Biochemist: The target is ribosomal RNA small subunit methyltransferase G from a Gammaproteobacteria bacterium.

Target sequence: MGRENNKGNKKSANFDRDSIRVQLEQSLDALPVPEHISVAALAAALTNYLAELHKWNHAYNLTAVRDPGEMVTRHIYDSLTAAPFVSRARVSGKHVADVGTGAGLPGIPLALCFPDTRFMLIDTNGKKTRFVQHVATHLQLNNVDVLQTRVEEFTPEQPFDVVFCRAFTSLAAFAAGCSQLVAPDGCLIAMKGKYPADEVAALAGSGWTVSQSSEVQVPGLEGERHILELRRV

Starting minibinder sequence: PRILRVQAGVLPEERRGRMGLDVFMVVEYEDDEGEEQVLAANVYIDPERDDVEAARERVRRAIERALAEAGLTLEDL

Modelled complex:
């Protein structure tokens, strides 16, 4: 017997577009987004994304973060700390994967920052990929493709230069599960709270190493945040 | 309430190592205050285990329940 997944369809709580746009404009200058991107234009696009997330979240339960102001810090700013790892990827025609994209994070915020980079947003969950496809269409994101699949069952015809993934509990599992996605000169990007020294040590002998790590600050969010770049040895 | 868009379909969905189906409907609508809203119905069906007629009835009821929460009926679709 299958189960019904009929979420409550209560009217959305207030989403104040002007308040969210102002909040975004106040802190985007402190984030490492590309210098040629207009802050006003990026804030407007991100406001549109959050409005859709807020609206759809009441039906699909896409994120536990329900307050729009908290979505700015916990989702948008957190995602944008990874922008330097996209911009410095050493490739022409950059191709990025976001595995376990969920509500499109970090993929959608990064795709807005890098309109000339192609992004593939991958998740096994049909509700999540349906929402992400809606966002890509609604925002007219020509650089975003969406795929519902298990990453372990996917071998791309063109491998990716950068792979983000939140579907794995350790760096070793991340490397083992996503290695077939990564171009020879490409990298895996792991976003962690505390520096994961034991996980880094466990990479010994795996064929993967941490080539760079950065401690980053998420505006408005307490605690440590580290981003690790993994490359083949 | 005024319906703006309806999407419905059937997608594969894995549960507990088995491939089944997610039967879904998403309705975007404008409420009586002019605000855009979303309602949805999703029903998981295992075609190898579920009785076809019971599954059809589960889908119908899930759709009706979702619509009713927005003050809509099947006739509004």
């Amino acid at each position: 017997m299958g189960r019904e997944n009929n979420k409550g369809n209560k009217k959305s709580a207030n989403f104040d577009r002007d308040s969210i746009r102002v909040q975004l404009e106040q802190s985007l200058d402190a984030l490492p987004v590309p210098e040629h991107i207009s802050v006003a234009a990026l804030a407007a696009a991100l406001t549109n994304y959050l409005a859709e997330l807020h609206k759809w979240n009441h039906a699909y339960n896409l994120t536990a973060v329900r307050d729009p102001g908290e979505m700015v810090t916990r989702h948008i700013y957190d995602s944008l700390t990874a922008a330097p790892f996209v911009s410095r990827a050493r490739v022409s025609g950059k191709h990025v994967a976001d595995v376990g994209t969920g509500a499109g994070l970090p993929g959608i915020p990064l795709a807005l920052c890098f309109p000339d980079t192609r992004f593939m947003l991958i998740d096994t969950n049909g509700k999540k990929t349906r929402f992400v496809q809606h966002v890509a269409t609604h925002l007219q994101l020509n650089n975003v493709d969406v795929l519902q699949t298990r990453v372990e069952e996917f071998t791309p015809e063109q491998p990716f230069d950068v792979v983000f993934c939140r579907a794995f509990t350790s760096l070793a599992a991340f490397a083992a599960g996503c290695s077939q996605l990564v171009a020879p000169d490409g990298c895996l990007i792991a976003m962690k709270g505390k520096y994961p020294a034991d996980e880094v040590a466990a990479l010994a002998g795996s064929g993967w190493t941490v080539s760079q790590s950065s401690e980053v600050q998420v505006p408005g969010l307490e605690g440590e945040r580290h981003i690790l770049e993994l490359r083949r040895v | 309430p005024r319906i703006l868009r309806v999407q419905a379909g059937v997608l594969p969905e894995e549960r507990r190592g088995r491939m089944g189906l997610d039967v879904f409907m998403v309705v975007e609508y404008e409420d009586d205050e002019g605000e855009e809203q979303v309602l949805a119905a999703n029903v998981y069906i295992d075609p190898e285990r579920d009785d076809v007629e019971a599954a059809r009835e589960r889908v119908r009821r899930a759709i009706e329940r979702a619509l009713a929460e927005a003050g809509l009926t099947l006739e509004d679709l």

Structural biologist: All the structures and binding effects we discuss are computed predictions, not measurements.

Biochemist: Round one is E69Y. The binder's helix residue Glu69 grazes the target's Gly8. Is it true that the swap would impair recognition?

Structural biologist: True, predicted recognition suffers. Tyr69 rests against the target's Asn9, and the binder's Glu28 gains a salt bridge to the target's Lys55, so the contacts don't explain the loss. The starting design remains our template, the best so far.

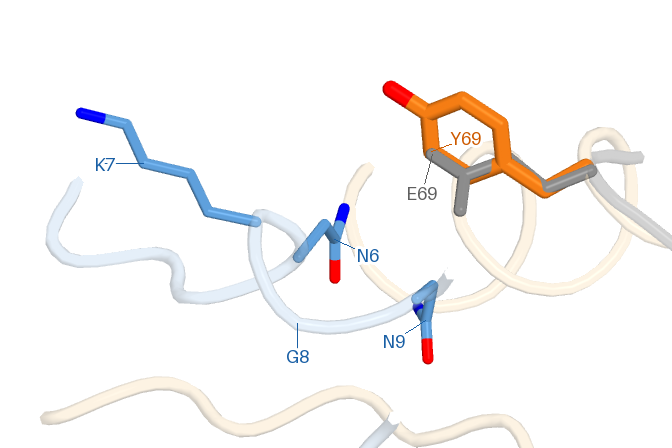
E69Y near target residues Gly8 and Asn9, with the old side chain in gray, the new in orange and the target's residues in blue. Dashes in these pictures mark polar contacts in a single prediction; only those that persist from model to model count as bonds in the text.

Biochemist: The binder's loop residue Glu33 brushes the target's Lys11. Does E33P undermine the template?

Structural biologist: Yes, predicted binding falls sharply, and no reliable pose emerges. Proline restricts the backbone and may distort this loop.

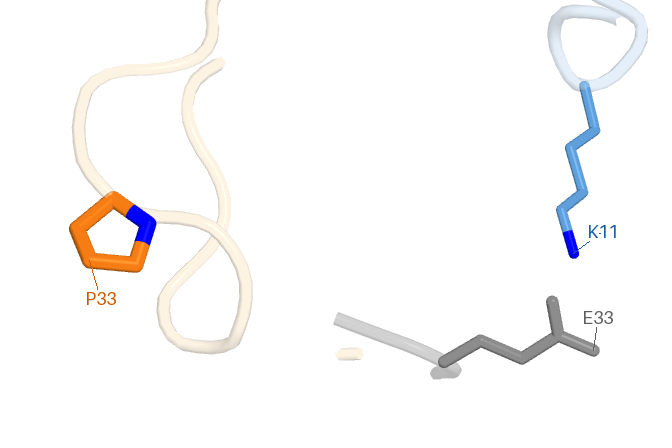
E33P overlaid on the template's pose, beside the target's Lys11.

Biochemist: E28K reverses a charge on the binder's second strand, where Glu28 lightly touches the target's His134. Is binding up, down or flat?

Structural biologist: Far down in the prediction, with no dependable placement. A positive charge may be unwelcome near the target's Lys55.

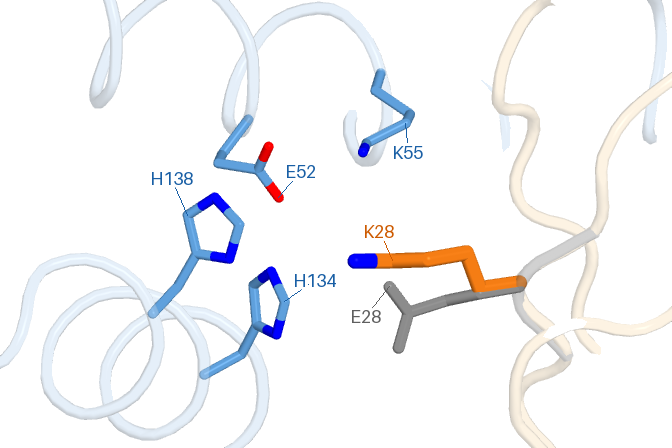
E28K overlaid on the template's pose, among target residues Glu52, Lys55, His134 and His138.

Biochemist: Now F24H+V26I, on the same strand. Phe24 lies against the target's Arg130, and Val26 against its Trp56 and Tyr60. Gain, loss or neutral?

Structural biologist: A predicted loss. The pose moves and the Glu28 bridge to the target's Lys55 appears. Ile26 keeps both aromatic partners, while His24 only skims Arg130. Weaker packing there may be the cost, but the two swaps can't be separated.

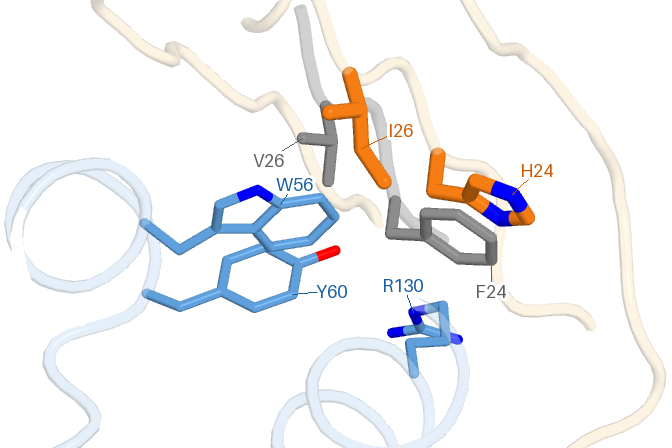
F24H+V26I with target residues Trp56, Tyr60 and Arg130.

Biochemist: E33D shortens the binder's acid that brushes the target's Lys11. Is it worth pursuing?

Structural biologist: Not for binding, which is predicted to stay about level, so the template stands. Asp33 has no lasting target contact. That touch seems dispensable, which suggests proline's trouble lies in loop shape or lost charge.

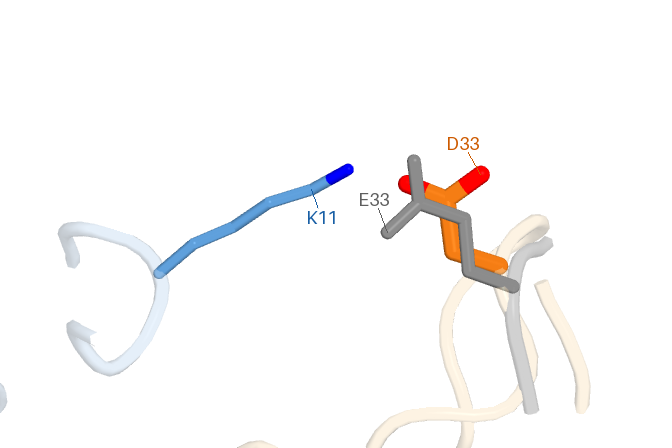
E33D beside the target's Lys11.

Biochemist: Tyr44, on the binder's third strand, has no stable target contact. Is Y44F a gain-of-affinity swap?

Structural biologist: No, predicted affinity is essentially unchanged, and we keep tyrosine. The pose shifts, but Phe44 finds no steady partner either, so the hydroxyl appears to matter little.

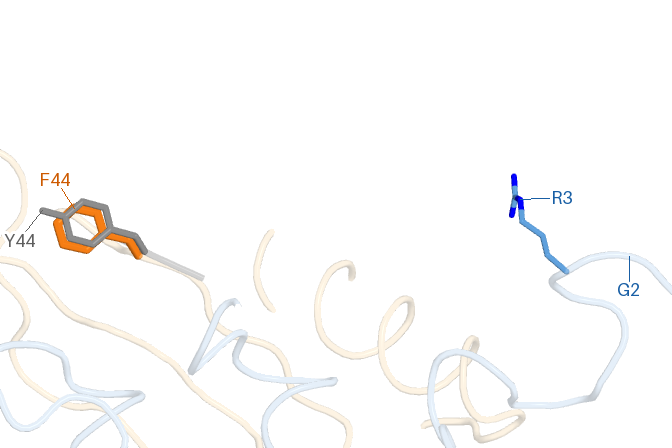
Y44F with target residues Gly2 and Arg3.

Biochemist: Take E33A+A40V. The binder's Glu33 grazes the target's Lys11, and its third-strand Ala40 sits against the target's Tyr60. The pair would impair recognition: true?

Structural biologist: True, and severely in the prediction, which yields no trustworthy pose. Valine may crowd Tyr60, or the loop may need its acid; either swap could be responsible.

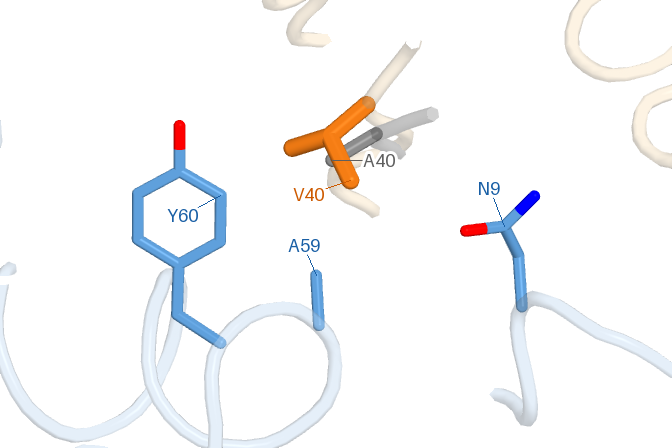
A40V with target residues Asn9, Ala59 and Tyr60.

Biochemist: The binder's Asn42, also on strand three, leans on the target's Lys127. Does N42H undermine the template?

Structural biologist: Yes, modelled binding weakens. His42 touches the target's Tyr60 as well as Lys127, the pose shifts, and Glu28 again pairs with the target's Lys55. Despite the added contacts, the ring may be too bulky here.

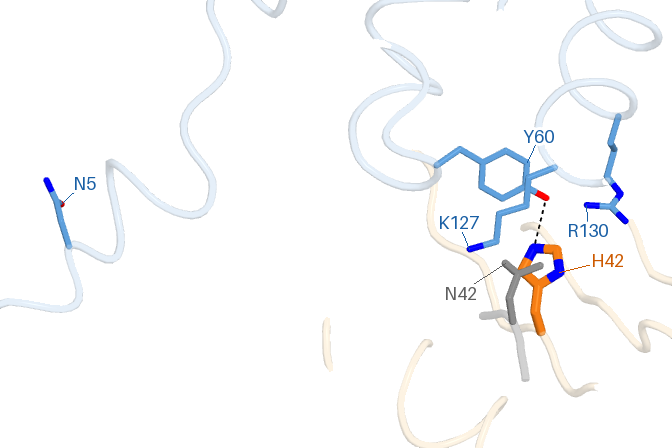
N42H with target residues Tyr60, Lys127 and Arg130.

Biochemist: N42I+A66T changes that same neighbor of the target's Lys127, plus the binder's helix residue Ala66, which has no regular target partner. Up, down or flat?

Structural biologist: Steeply down, as computed, without a credible pose. A branched hydrophobe may suit this charged patch poorly, though Thr66 could also contribute.

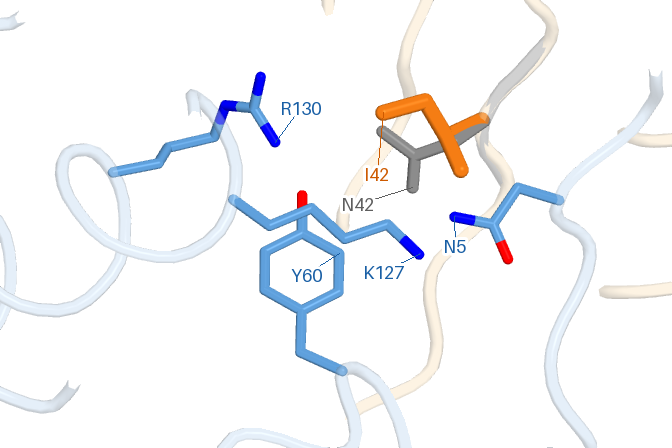
N42I overlaid on the template's pose, near target residues Tyr60, Lys127 and Arg130.

Biochemist: The binder's Val43, on strand three, makes no lasting target contact. Would you label V43W a gain, a loss or neutral?

Structural biologist: A predicted loss. Trp43 reaches the target's Gly2, Arg3 and Glu4, and the binder's Glu14 meets the target's Arg150. That terminal stretch may be too flexible to reward packing, or tryptophan may strain the binder.

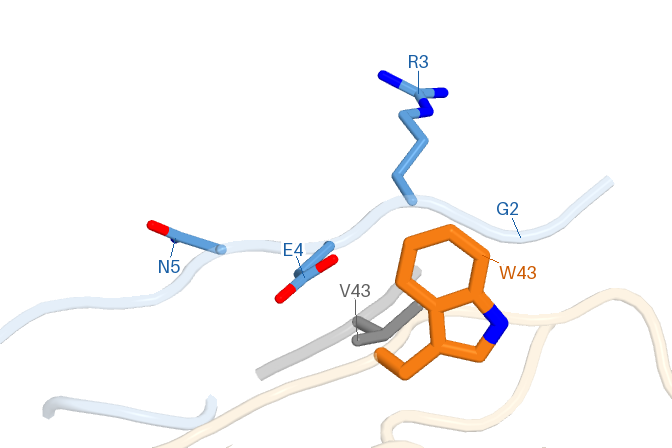
V43W with target residues Gly2, Arg3, Glu4 and Asn5.

Biochemist: On that strand, the binder's Val38 nestles against the target's Lys55, Trp56 and Ala59. Is V38Q worth pursuing?

Structural biologist: No, it is predicted to bind far worse, with no convincing placement. Valine favors strands and suits that largely nonpolar surface; a longer, polar glutamine probably gives up both advantages.

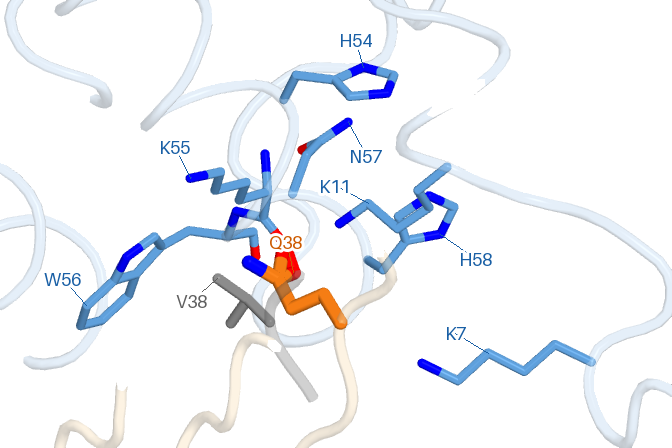
V38Q near target residues Lys55 and Trp56.

Biochemist: E28L puts a hydrophobe where the binder's Glu28 skims the target's His134. Does it gain affinity?

Structural biologist: No, predicted affinity drops heavily, and the pose is again uncertain. Since lysine and leucine both fare badly, the acid itself seems to matter, more than its faint contact would suggest.

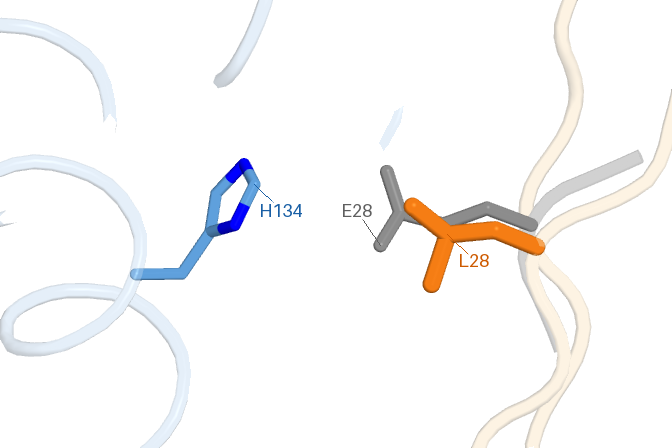
E28L beside the target's His134.

Biochemist: N42D turns the binder's amide against the target's Lys127 into an acid. Is it true that recognition would be impaired?

Structural biologist: Not true; predicted recognition improves, and this becomes the template. Asp42 contacts the target's Tyr60 and Lys127 and forms a salt bridge with its Arg130. Aspartate keeps asparagine's size while adding a charge that likely complements this basic patch.

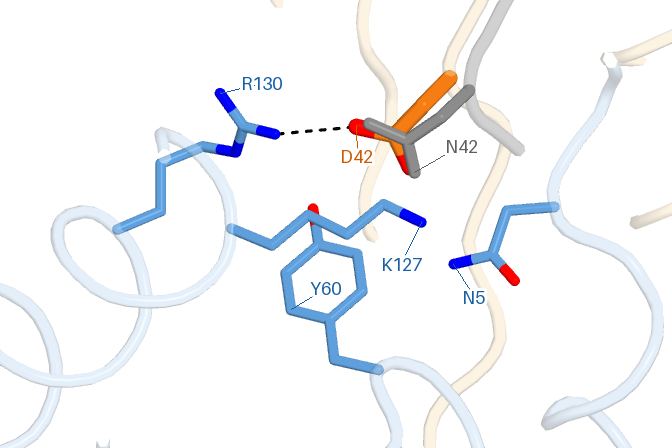
N42D with target residues Tyr60, Lys127 and Arg130.

Biochemist: Leu11, on the binder's first strand, just reaches the target's Arg130. Does L11E undermine what the template does well?

Structural biologist: No, the prediction says it builds on it, so Glu11 joins the template. It forms another salt bridge to Arg130, and the pose shifts, ending a close approach between the binder's Glu14 and the target's like-charged Glu153. Both effects plausibly help.

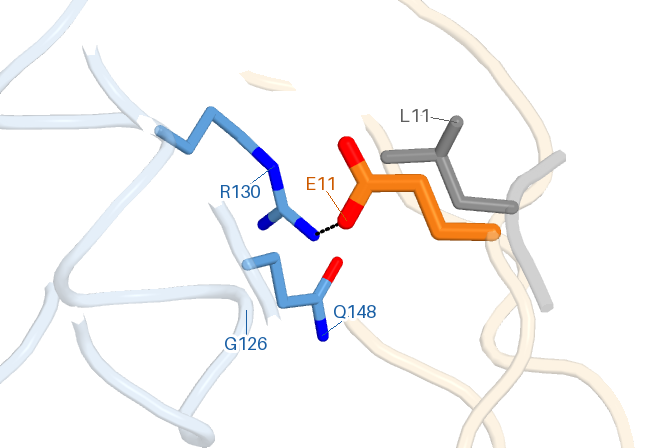
L11E with target residues Gly126, Arg130 and Gln148.

Biochemist: Next is G20L+L39S. The binder's Gly20, on strand two, has no steady partner, and Leu39, on strand three, grazes the target's Ala59. Up, down or flat?

Structural biologist: Up, as predicted, and both swaps enter the template. Leu20 still lacks a steady contact, and Ser39 still grazes Ala59. Elsewhere, the binder's Glu13 gains a hydrogen bond to the backbone of the target's Gly126, though Glu14 is back near the target's Glu153. The benefit may be indirect, and neither swap can claim it alone.

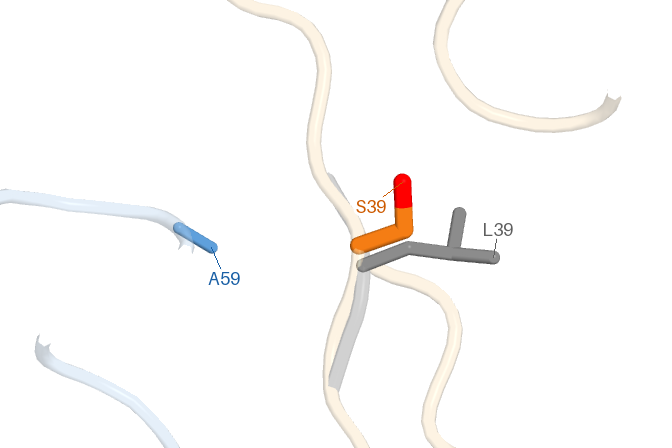
L39S beside the target's Ala59.

Biochemist: In this template, the binder's Tyr44 lightly touches the target's Lys127. Is Y44H a gain, a loss or neutral?

Structural biologist: A computed loss, so tyrosine stays. His44 holds no steady contact. Phenylalanine is tolerated in the starting design, so a larger, less polar ring may be what counts.

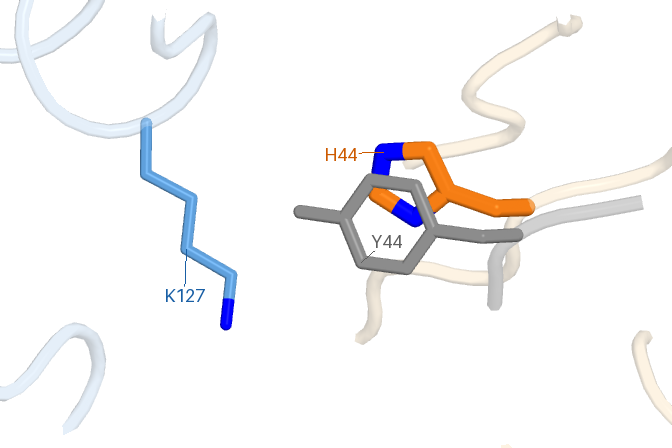
Y44H beside the target's Lys127.

Biochemist: The binder's Asp42 now contacts the target's Tyr60 and Lys127, hydrogen bonds to Tyr60, and pairs with Arg130. Is D42Q worth pursuing?

Structural biologist: No, it is predicted to bind worse. Gln42 retains only Lys127, and a new hydrogen bond from the binder's Glu13 to the target's Gln148 doesn't compensate. Taken with asparagine, histidine and isoleucine, this points to a preference for a short acid, and Asp42 stays.

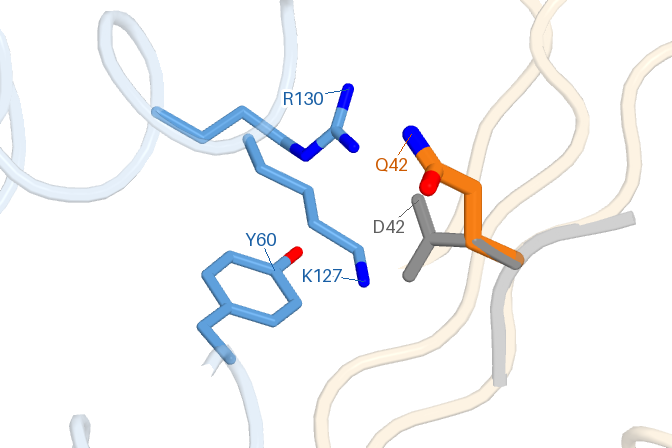
D42Q with target residues Tyr60, Lys127 and Arg130.

Biochemist: Which design is best overall?

Structural biologist: The one carrying L11E+G20L+L39S+N42D. It is predicted to bind far better than the start, with a confidently modelled interface.

Final sequence: PRILRVQAGVEPEERRGRMLLDVFMVVEYEDDEGEEQVSAADVYIDPERDDVEAARERVRRAIERALAEAGLTLEDL

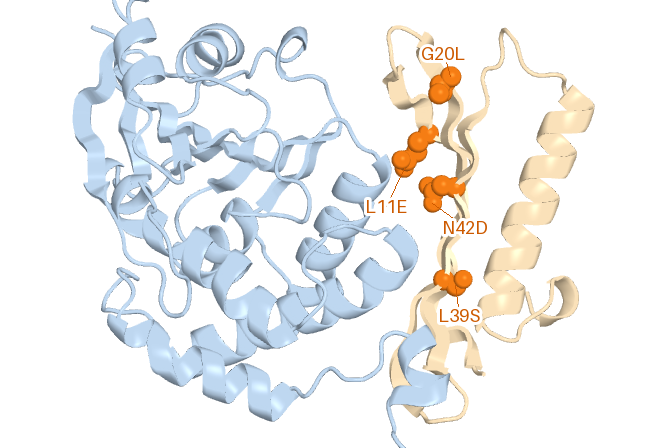
The final complex, with the target in pale blue, the binder in pale orange and side chains that differ from the start as orange spheres.

Biochemist: So what does this target want from a binder?

Structural biologist: The predictions favor acids around the target's Arg130, supplied by the binder's Glu11, Asp22 and Asp42, with Phe24 lying against that arginine. Beside them, they favor compact nonpolar side chains at binder positions 26, 38 and 40, covering the target's Trp56, Ala59 and Tyr60.

Around the edges, the binder's Glu36 pairs with the target's Lys55 and Glu14 with Arg150, while Glu13 and Glu69 hydrogen bond to the target's Gly126 backbone and His58, respectively. The predictions also favor keeping Leu20 and Ser39 as a pair, Tyr44, and acids at 28 and 33, even though those two acids end up near the target's Glu52 and Glu4.

They disfavor proline at binder position 33, lysine or leucine at 28, glutamine at 38, neutral or bulky residues at 42, and large aromatics at 43 or 69 reaching for the target's N-terminal stretch. Extra contacts alone don't ensure better predicted binding; matching charge and size appears to count for more.